# Shaping a minibinder for a GNAT acetyltransferase

The target is an acetyltransferase (GNAT) family protein from Streptosporangiaceae.

Target sequence: MAYIAESSENGPVGYITAAIQNRSADALMHPQRFVYVNHIAVDPRVARMGVDSALVESVRAEALEAGCASLFADVWDFNIEALAFFEGQGFGRVQHRLEQRL

Starting binder: MIRIKKLEKVSFDDANGIITVELALKVKAKDVDDAIKRAVDSVKRIGKMFALHEQGLDDATFTVTPTVEPSDEKGEVIVRATARQNQ

This is the structural model for those sequences.
């Protein structure tokens, strides 16, 4: 699924892409549907206008209609703004990926 | 005013570091000329936002090729625009 934010003054100013994924057929649990947010970007000129929130809401609404159990987003630990944004949208942390550089 | 629209089709390709963005719109035939202008502008802006976000480039440029195709719905056409990143 893909949504675009358009400004009447500037045209396209943001987008979100996401995919519905089913739990693997070899899972021990019953099949469940999830949405993974692949990309979200908003033009800096409109960054404080709630455009990113509106894009996420569009994906959430479609996920609910499709009977999806959750939305997922992967965010790099250094990306404090994205982490704060998704937490403000009601996302919780569910996994930590740890790295040891050699 | 900012409006959220679901797109008919969006695809991204980043093979060999070259971004290609394609966008397809289904519109009434009477609106085709306006739709071409909007599709060309849209796919170019999307390509630039993608280049900035994924490549860190704020000066990427794109060559955009529009086409108009028949739709299976009477009175409608498909406006397609493809933006390819210039090297």
């Amino acid at each position: 699924m893909a949504y675009i934010a358009e400004s009447s003054e500037n045209g396209p100013v943001g987008y979100i892409t996401a995919a519905i994924q089913n739990r693997s057929a070899d899972a021990l649990m019953h099949p469940q549907r999830f949405v993974y947010v692949n990309h979200i970007a908003v033009d800096p000129r409109v960054a404080r206008m709630g455009v990113d929130s509106a894009l996420v809401e569009s994906v959430r609404a479609e996920a609910l209609e499709a009977g999806c159990a959750s939305l997922f987003a992967d965010v790099w630990d250094f990306n404090i703004e994205a982490l704060a944004f998704f937490e403000g949208q009601g996302f919780g942390r569910v996994q930590h990926r740890l790295e040891q550089r050699l | 005013m900012i409006r959220i629209k679901k797109l008919e089709k969006v695809s991204f390709d980043d093979a060999n570091g070259i971004i290609t963005v394609e966008l397809a719109l289904k519109v009434k035939a009477k609106d085709v000329d306006d739709a071409i202008k909007r599709a060309v502008d849209s796919v170019k802006r999307i390509g630039k936002m993608f280049a900035l976000h994924e490549q860190g480039l704020d000066d990427a440029t794109f060559t955009v090729t529009p086409t108009v195709e028949p739709s299976d719905e009477k009175g409608e056409v498909i406006v397609r625009a493809t933006a390819r990143q210039n090297q």

Every structure and binding effect described here is inferred by computation, not observed in an experiment.

## The first strand

Problem: What does K5L, on the binder's first strand, do to binding?

Solution: The swap is predicted to be neutral, so the starting binder remains the working design. Leucine gives up the lysine's salt bridge with target E6, but still rests against that residue and keeps the backbone hydrogen bond to target I4. The charge appears dispensable here.

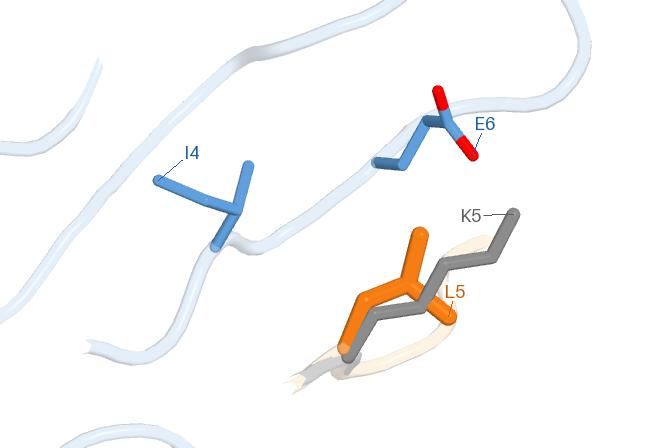
K5L beside target I4 and E6, with the old side chain in gray, the new one in orange and target residues in blue. Only one of the repeated predictions is pictured each time, with dashes for its possible hydrogen bonds; the text follows the consensus of the predictions, so the two can differ.

## The helix face and nearby strands

Problem: How does the binder fare with F12L/F50R, on its second strand and first helix?

Solution: Predicted binding is weaker, and the candidate is set aside. In the working design, binder F12 lies against target Y15 and binder F50 against target H39. The candidate cannot be placed reliably on the target. Losing aromatic packing is a plausible cause, though neither swap can be blamed alone.

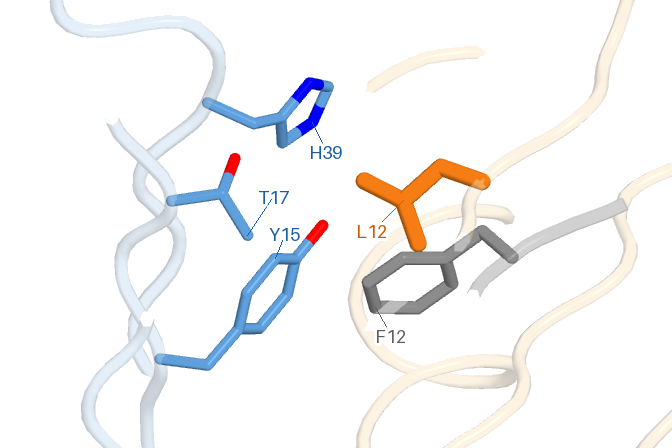
F12L with target Y15, T17 and H39.

Problem: What follows from I46E/H53N, both on the first helix?

Solution: The pair is predicted to be deleterious and is not kept. Binder I46 ordinarily meets target I4, while binder H53 only grazes target I40 and A41. No dependable bound structure emerges, but a charged glutamate would probably be a poor neighbor for the target's nonpolar isoleucine.

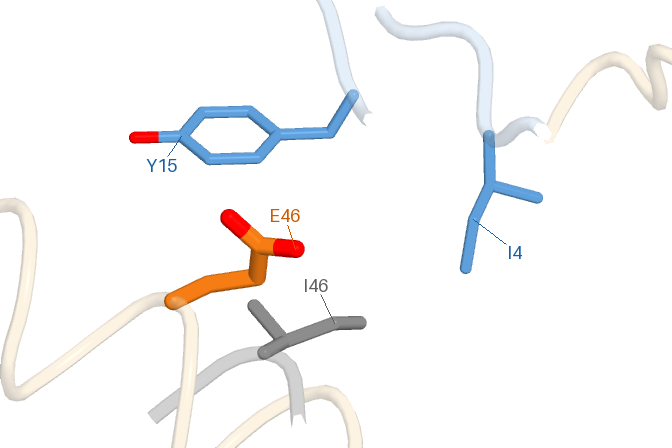
I46E with target I4 and Y15.

Problem: What is the effect of I4V/L7M, in the first strand and the loop after it?

Solution: Predicted binding is about the same, and the working design stays. Valine reaches the same target residues as isoleucine: Y3, A5, A54 and L55. Methionine preserves the backbone bond to target A2 and the contact with target I4, and adds packing against A2. Both sites seem to tolerate modest hydrophobic changes.

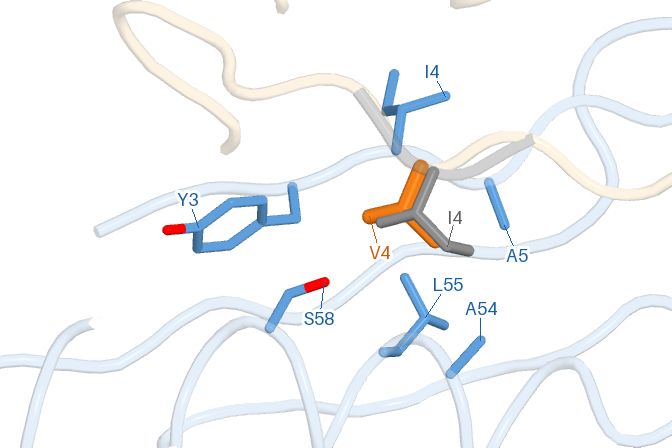
I4V among target Y3, A5, A54 and L55.

Problem: How does M1F/K6Y/R45V, spanning the N-terminus, first strand and helix, compare?

Solution: It is a predicted loss and is dropped. In the working design, binder M1 hydrogen-bonds through its backbone to target S8, binder K6 forms a salt bridge with target E62, and binder R45 contacts target N10 and P12. Tyrosine cannot supply that salt bridge, which may matter, but the candidate's placement is too uncertain to identify a cause.

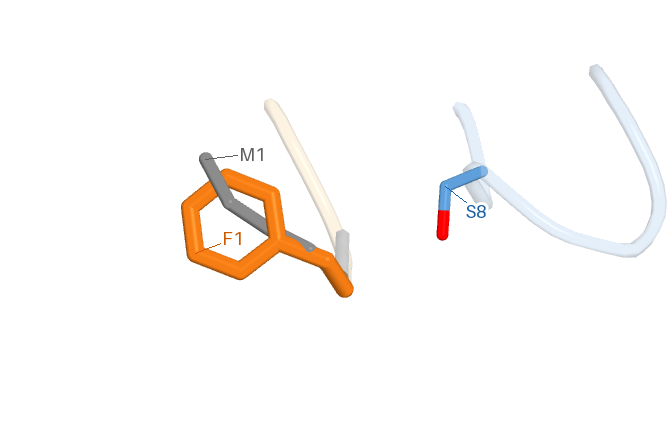
M1F next to target S8.

## The middle of the helix

Problem: What happens with M49Q alone?

Solution: This swap is predicted to impair binding, so methionine stays. Binder M49 lies across target V13, G14 and Y15. Glutamine is similar in length but ends in a polar amide, which probably suits this patch less well. There is no trustworthy model of the new complex to confirm that.

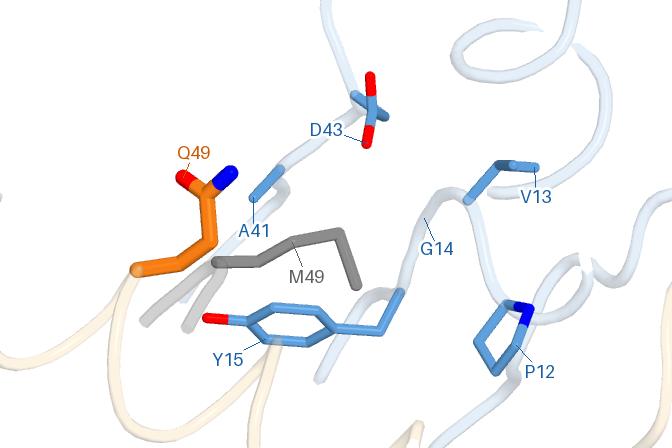
M49Q near target V13, G14 and Y15.

Problem: What does R45F/P66V, in the helix and fourth strand, do?

Solution: It brings a large predicted gain and becomes the working design. The binder's arginine touched target P12 and hydrogen-bonded to the backbone of target N10, but also sat near the target's own R45, a like charge. Phenylalanine removes that repulsion and spreads over target P12, V13, G14 and Y15.

Binder position 66 has no lasting target contact before or after. The contacts therefore point to position 45, although valine generally suits a strand better than proline does, and the two effects are not separated.

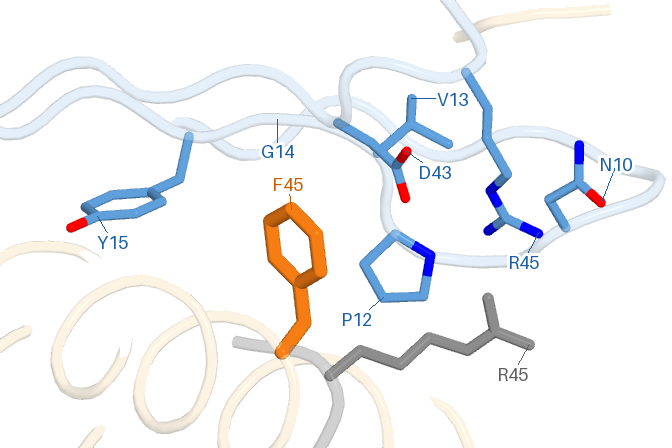
R45F with target N10, P12, V13, G14, Y15 and R45.

Problem: How does F45W compare at the same helix position?

Solution: Predicted binding is stronger, and tryptophan is carried forward. Its larger ring system covers the same stretch, target P12 to Y15, and also reaches target I4, suggesting a fuller fit to this surface. Farther along the helix, binder F50 picks up target Y15 and T17, and binder H53 gains a hydrogen bond to target H39.

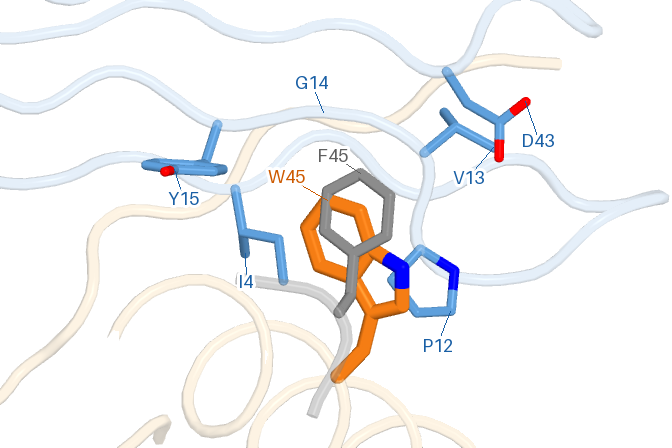
F45W with target I4, P12, V13, G14 and Y15.

## The strands and the helix's far end

Problem: What comes of V10L, on the second strand?

Solution: The swap is predicted to be neutral and is not adopted. Leucine settles against target A2, which valine only brushes. Meanwhile binder W45 loses target I4 and binder F50 loses target T17, so the changes may offset one another.

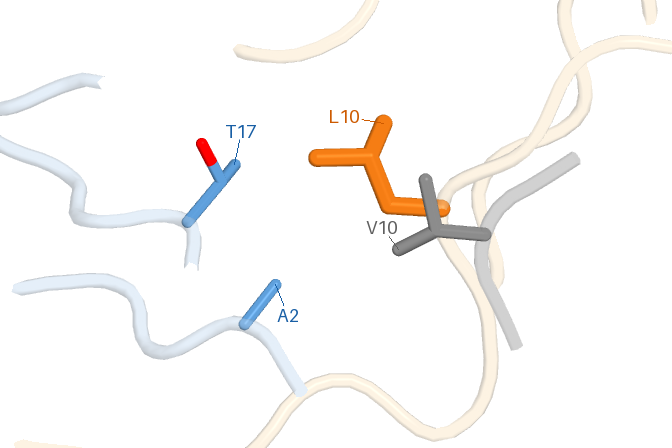
V10L beside target A2 and T17.

Problem: How does the design respond to M1T/L7F/H53N, in the N-terminus, a loop and the helix?

Solution: The result is a large predicted loss, and the working design stands. Binder positions 1 and 7 keep their backbone bonds, but F7 lacks the leucine's packing against target A2. The shorter asparagine at 53 loses both the hydrogen bond and the packing with target H39. Binder W45 also parts from target I4, and binder F50 shifts from target Y15 and T17 to H39. A less well seated helix may contribute, though no swap is isolated.

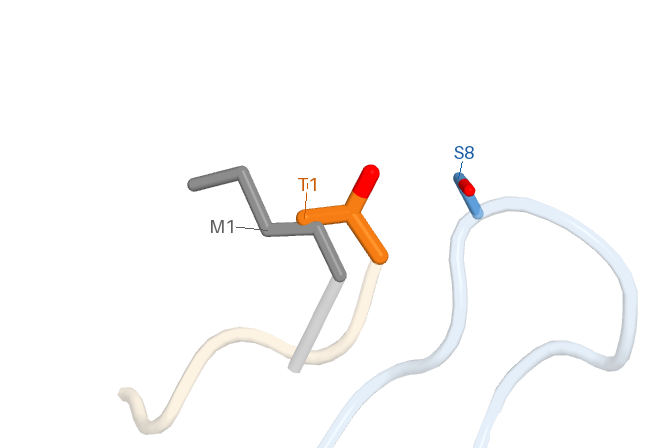
M1T next to target S8.

Problem: What about K5R/H53Q, pairing a strand swap with a helix swap?

Solution: This candidate is predicted to be deleterious and is left behind. Arginine forms a salt bridge with target E6, but glutamine fails to take over the histidine's hold on target H39. Binder W45 and I46 also lose target I4, and binder M49 loses target Y15. The added charge pair apparently cannot make up for the looser helix.

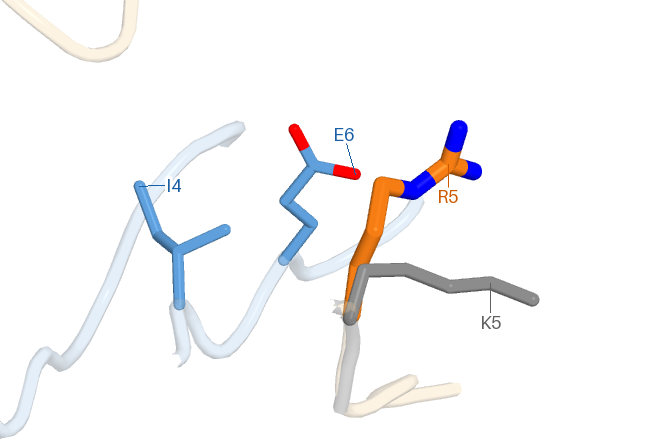
K5R with target I4 and E6.

Problem: What do the hydrophobic swaps I4V/I46L/F50I, in the first strand and helix, do together?

Solution: They are predicted to improve binding, and all three enter the working design. Binder V4 keeps the isoleucine's partners. Binder L46 and I50 both stay on target Y15, while giving up target I4 and T17 respectively. Elsewhere, binder E54 gains a hydrogen bond to target N38, and binder L7 and V10 reach target Y3 and A2.

Since I4V was part of a neutral pair earlier, the reshaped helix face is the likelier source, but that remains an inference.

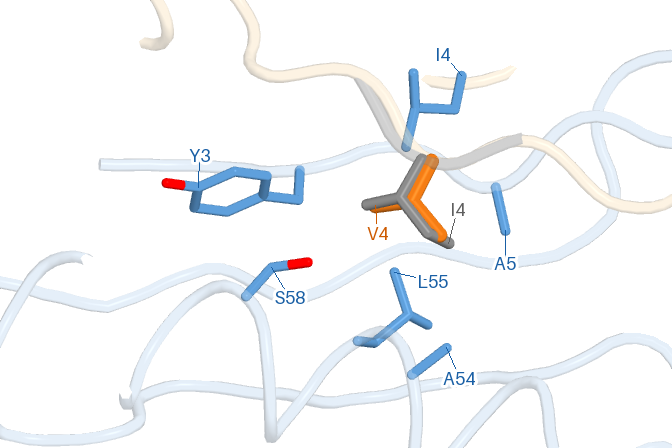
I4V surrounded by target Y3, A5, A54 and L55.

Problem: What does K5R/H53Q do in this working design?

Solution: Here the pair is predicted to be neutral, and it is not retained. Glutamine now preserves the hydrogen bond and packing with target H39. Binder R5 bridges to target E6 as binder R38 loses its own bridge there, and binder I50 leaves target Y15. The contrast with the earlier result suggests that glutamine can serve at 53 when its surroundings let it reach target H39.

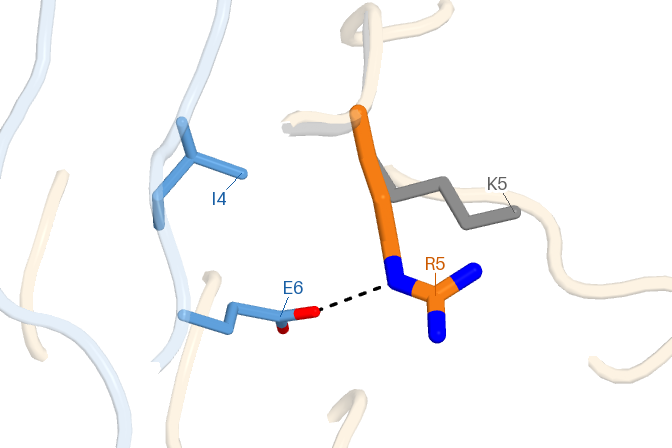
K5R alongside target I4 and E6.

## The N-terminal segment and the helix

Problem: How does R3Y, on the first strand, affect binding?

Solution: Predicted binding is essentially unchanged, so arginine stays. Either residue makes a backbone hydrogen bond to target E6, an interaction that needs no particular side chain.

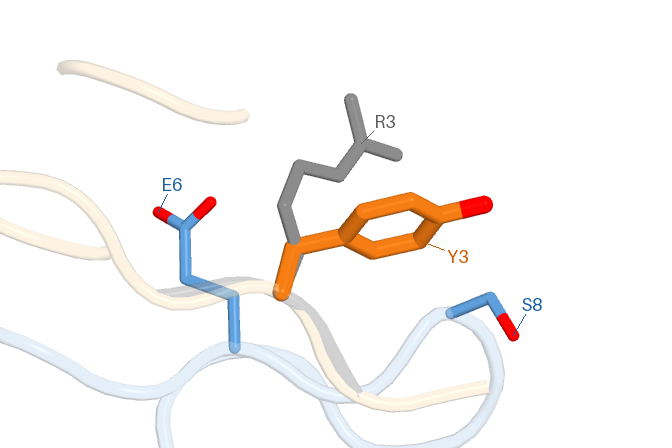
R3Y near target E6 and S8.

Problem: Where does M1T/M49F/H53Q, at the N-terminus and along the helix, leave the binder?

Solution: Predicted binding is weaker, and the swaps are discarded. Threonine maintains the backbone bonds to target S8. Phenylalanine keeps target Y15 and adds A41, but glutamine lets go of target H39. Binder W45 also loses target I4 and Y15, and binder V4 loses target L55. The rigid ring at 49 may displace the helix, although H53Q could share responsibility.

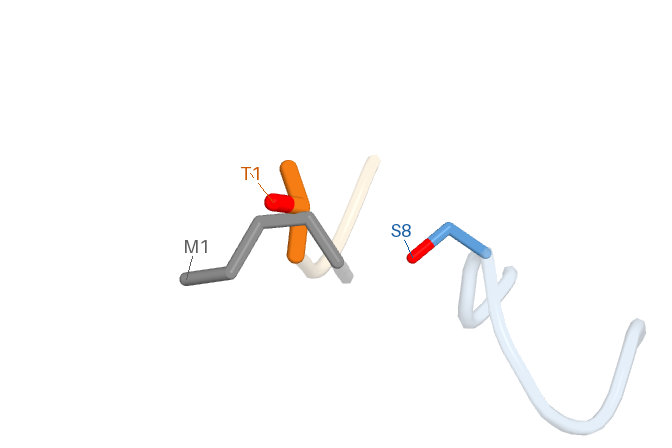
M1T with target S8.

Problem: What is the effect of M1T/R3K at the start of the chain?

Solution: The pair is predicted to be neutral, leaving the working design as it is. Backbone bonds to target S8 and E6 persist, and binder F12 gains contacts with target T17 and N38 without evident benefit. This makes M1T a less likely cause of the earlier losses that included it.

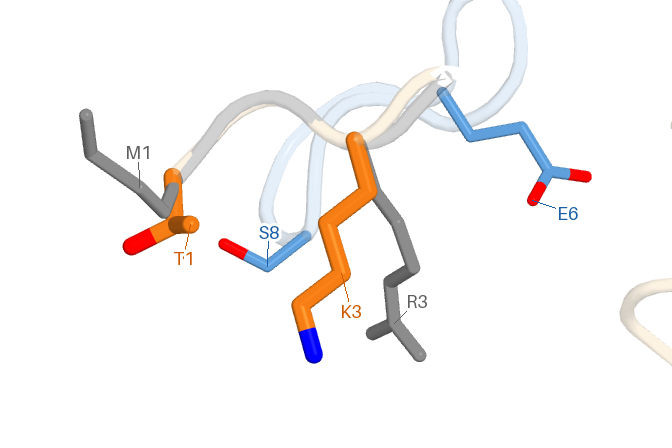
M1T and R3K beside target E6 and S8.

Problem: How does M1Q/R3V/L46I, combining those positions with a helix swap, fare?

Solution: It is predicted to be strongly deleterious and is not kept. Backbone pairing with target S8 and E6 survives, though binder position 1 loses a further hydrogen bond to S8. Binder I46 touches target Y15 as leucine did, binder W45 loses target I4, and binder K5 gains a salt bridge with target E6. These modest changes do not explain so large a drop.

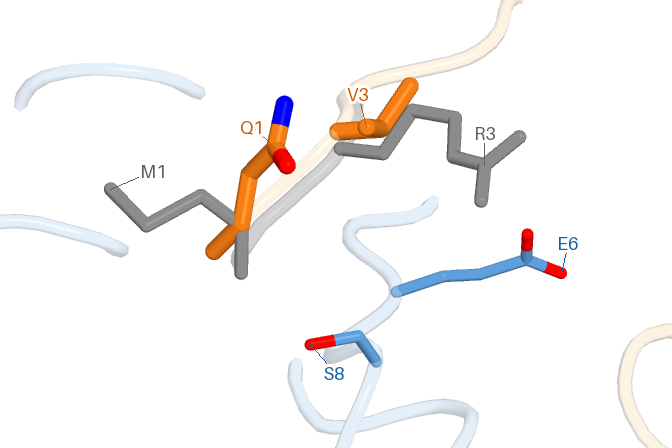
M1Q and R3V beside target E6 and S8.

Problem: What does the strand swap R3K do by itself?

Solution: It is predicted to be neutral, and arginine is retained. Lysine keeps both the positive charge and the backbone bond to target E6, consistent with a position that works mainly through its main chain.

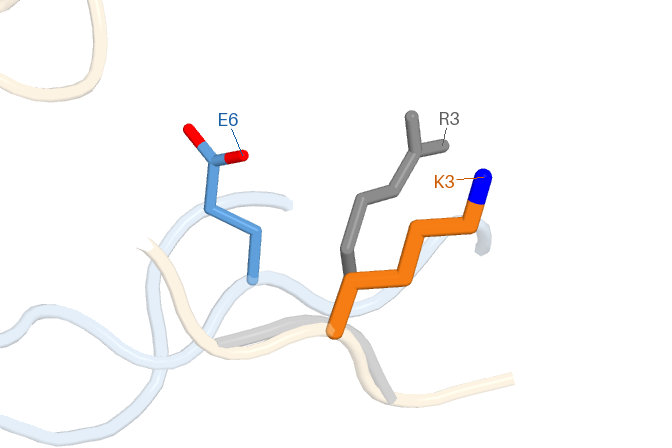
R3K next to target E6.

## The whole interface

The best design carries I4V/R45W/I46L/F50I/P66V. Its interface is modelled with confidence, and its predicted binding is much stronger than the starting binder's.

Best design: MIRVKKLEKVSFDDANGIITVELALKVKAKDVDDAIKRAVDSVKWLGKMIALHEQGLDDATFTVTVTVEPSDEKGEVIVRATARQNQ

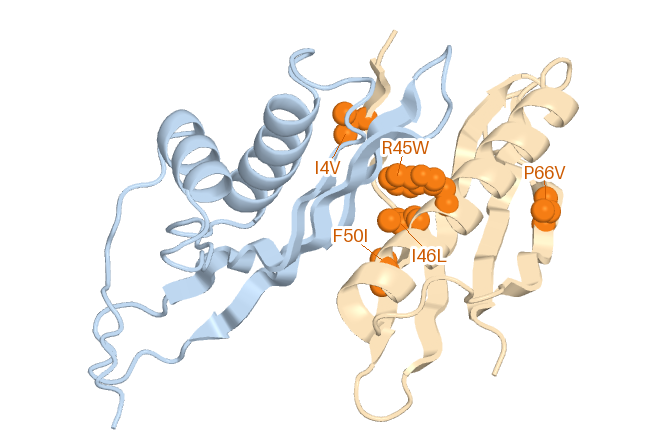
The whole complex, with the target in pale blue, the binder in pale orange and side chains that differ from the start as orange spheres.

The predictions favor a binder whose N-terminal segment pairs with the target backbone, joining binder positions 1, 3, 5 and 7 to target S8, E6, I4 and A2. Positions 1, 3 and 5 accept some variety, and a salt bridge from position 5 offers no clear advantage. Valine or isoleucine fits binder position 4, while binder K6 complements target E62.

On the binder's helix, the predictions favor a large aromatic at 45, with tryptophan ahead of phenylalanine, to cover target P12 through Y15. Nonaromatic hydrophobic side chains at binder L46, M49 and I50 gather around target Y15. Beyond them, binder H53 and E54 supply hydrogen bonds to target H39 and N38.

The same predictions argue against glutamine at binder position 49. Less directly, because those swaps came in groups, they also argue against a positive charge at 45, charged residues at 46 or 50, and combinations that pull position 53 away from target H39.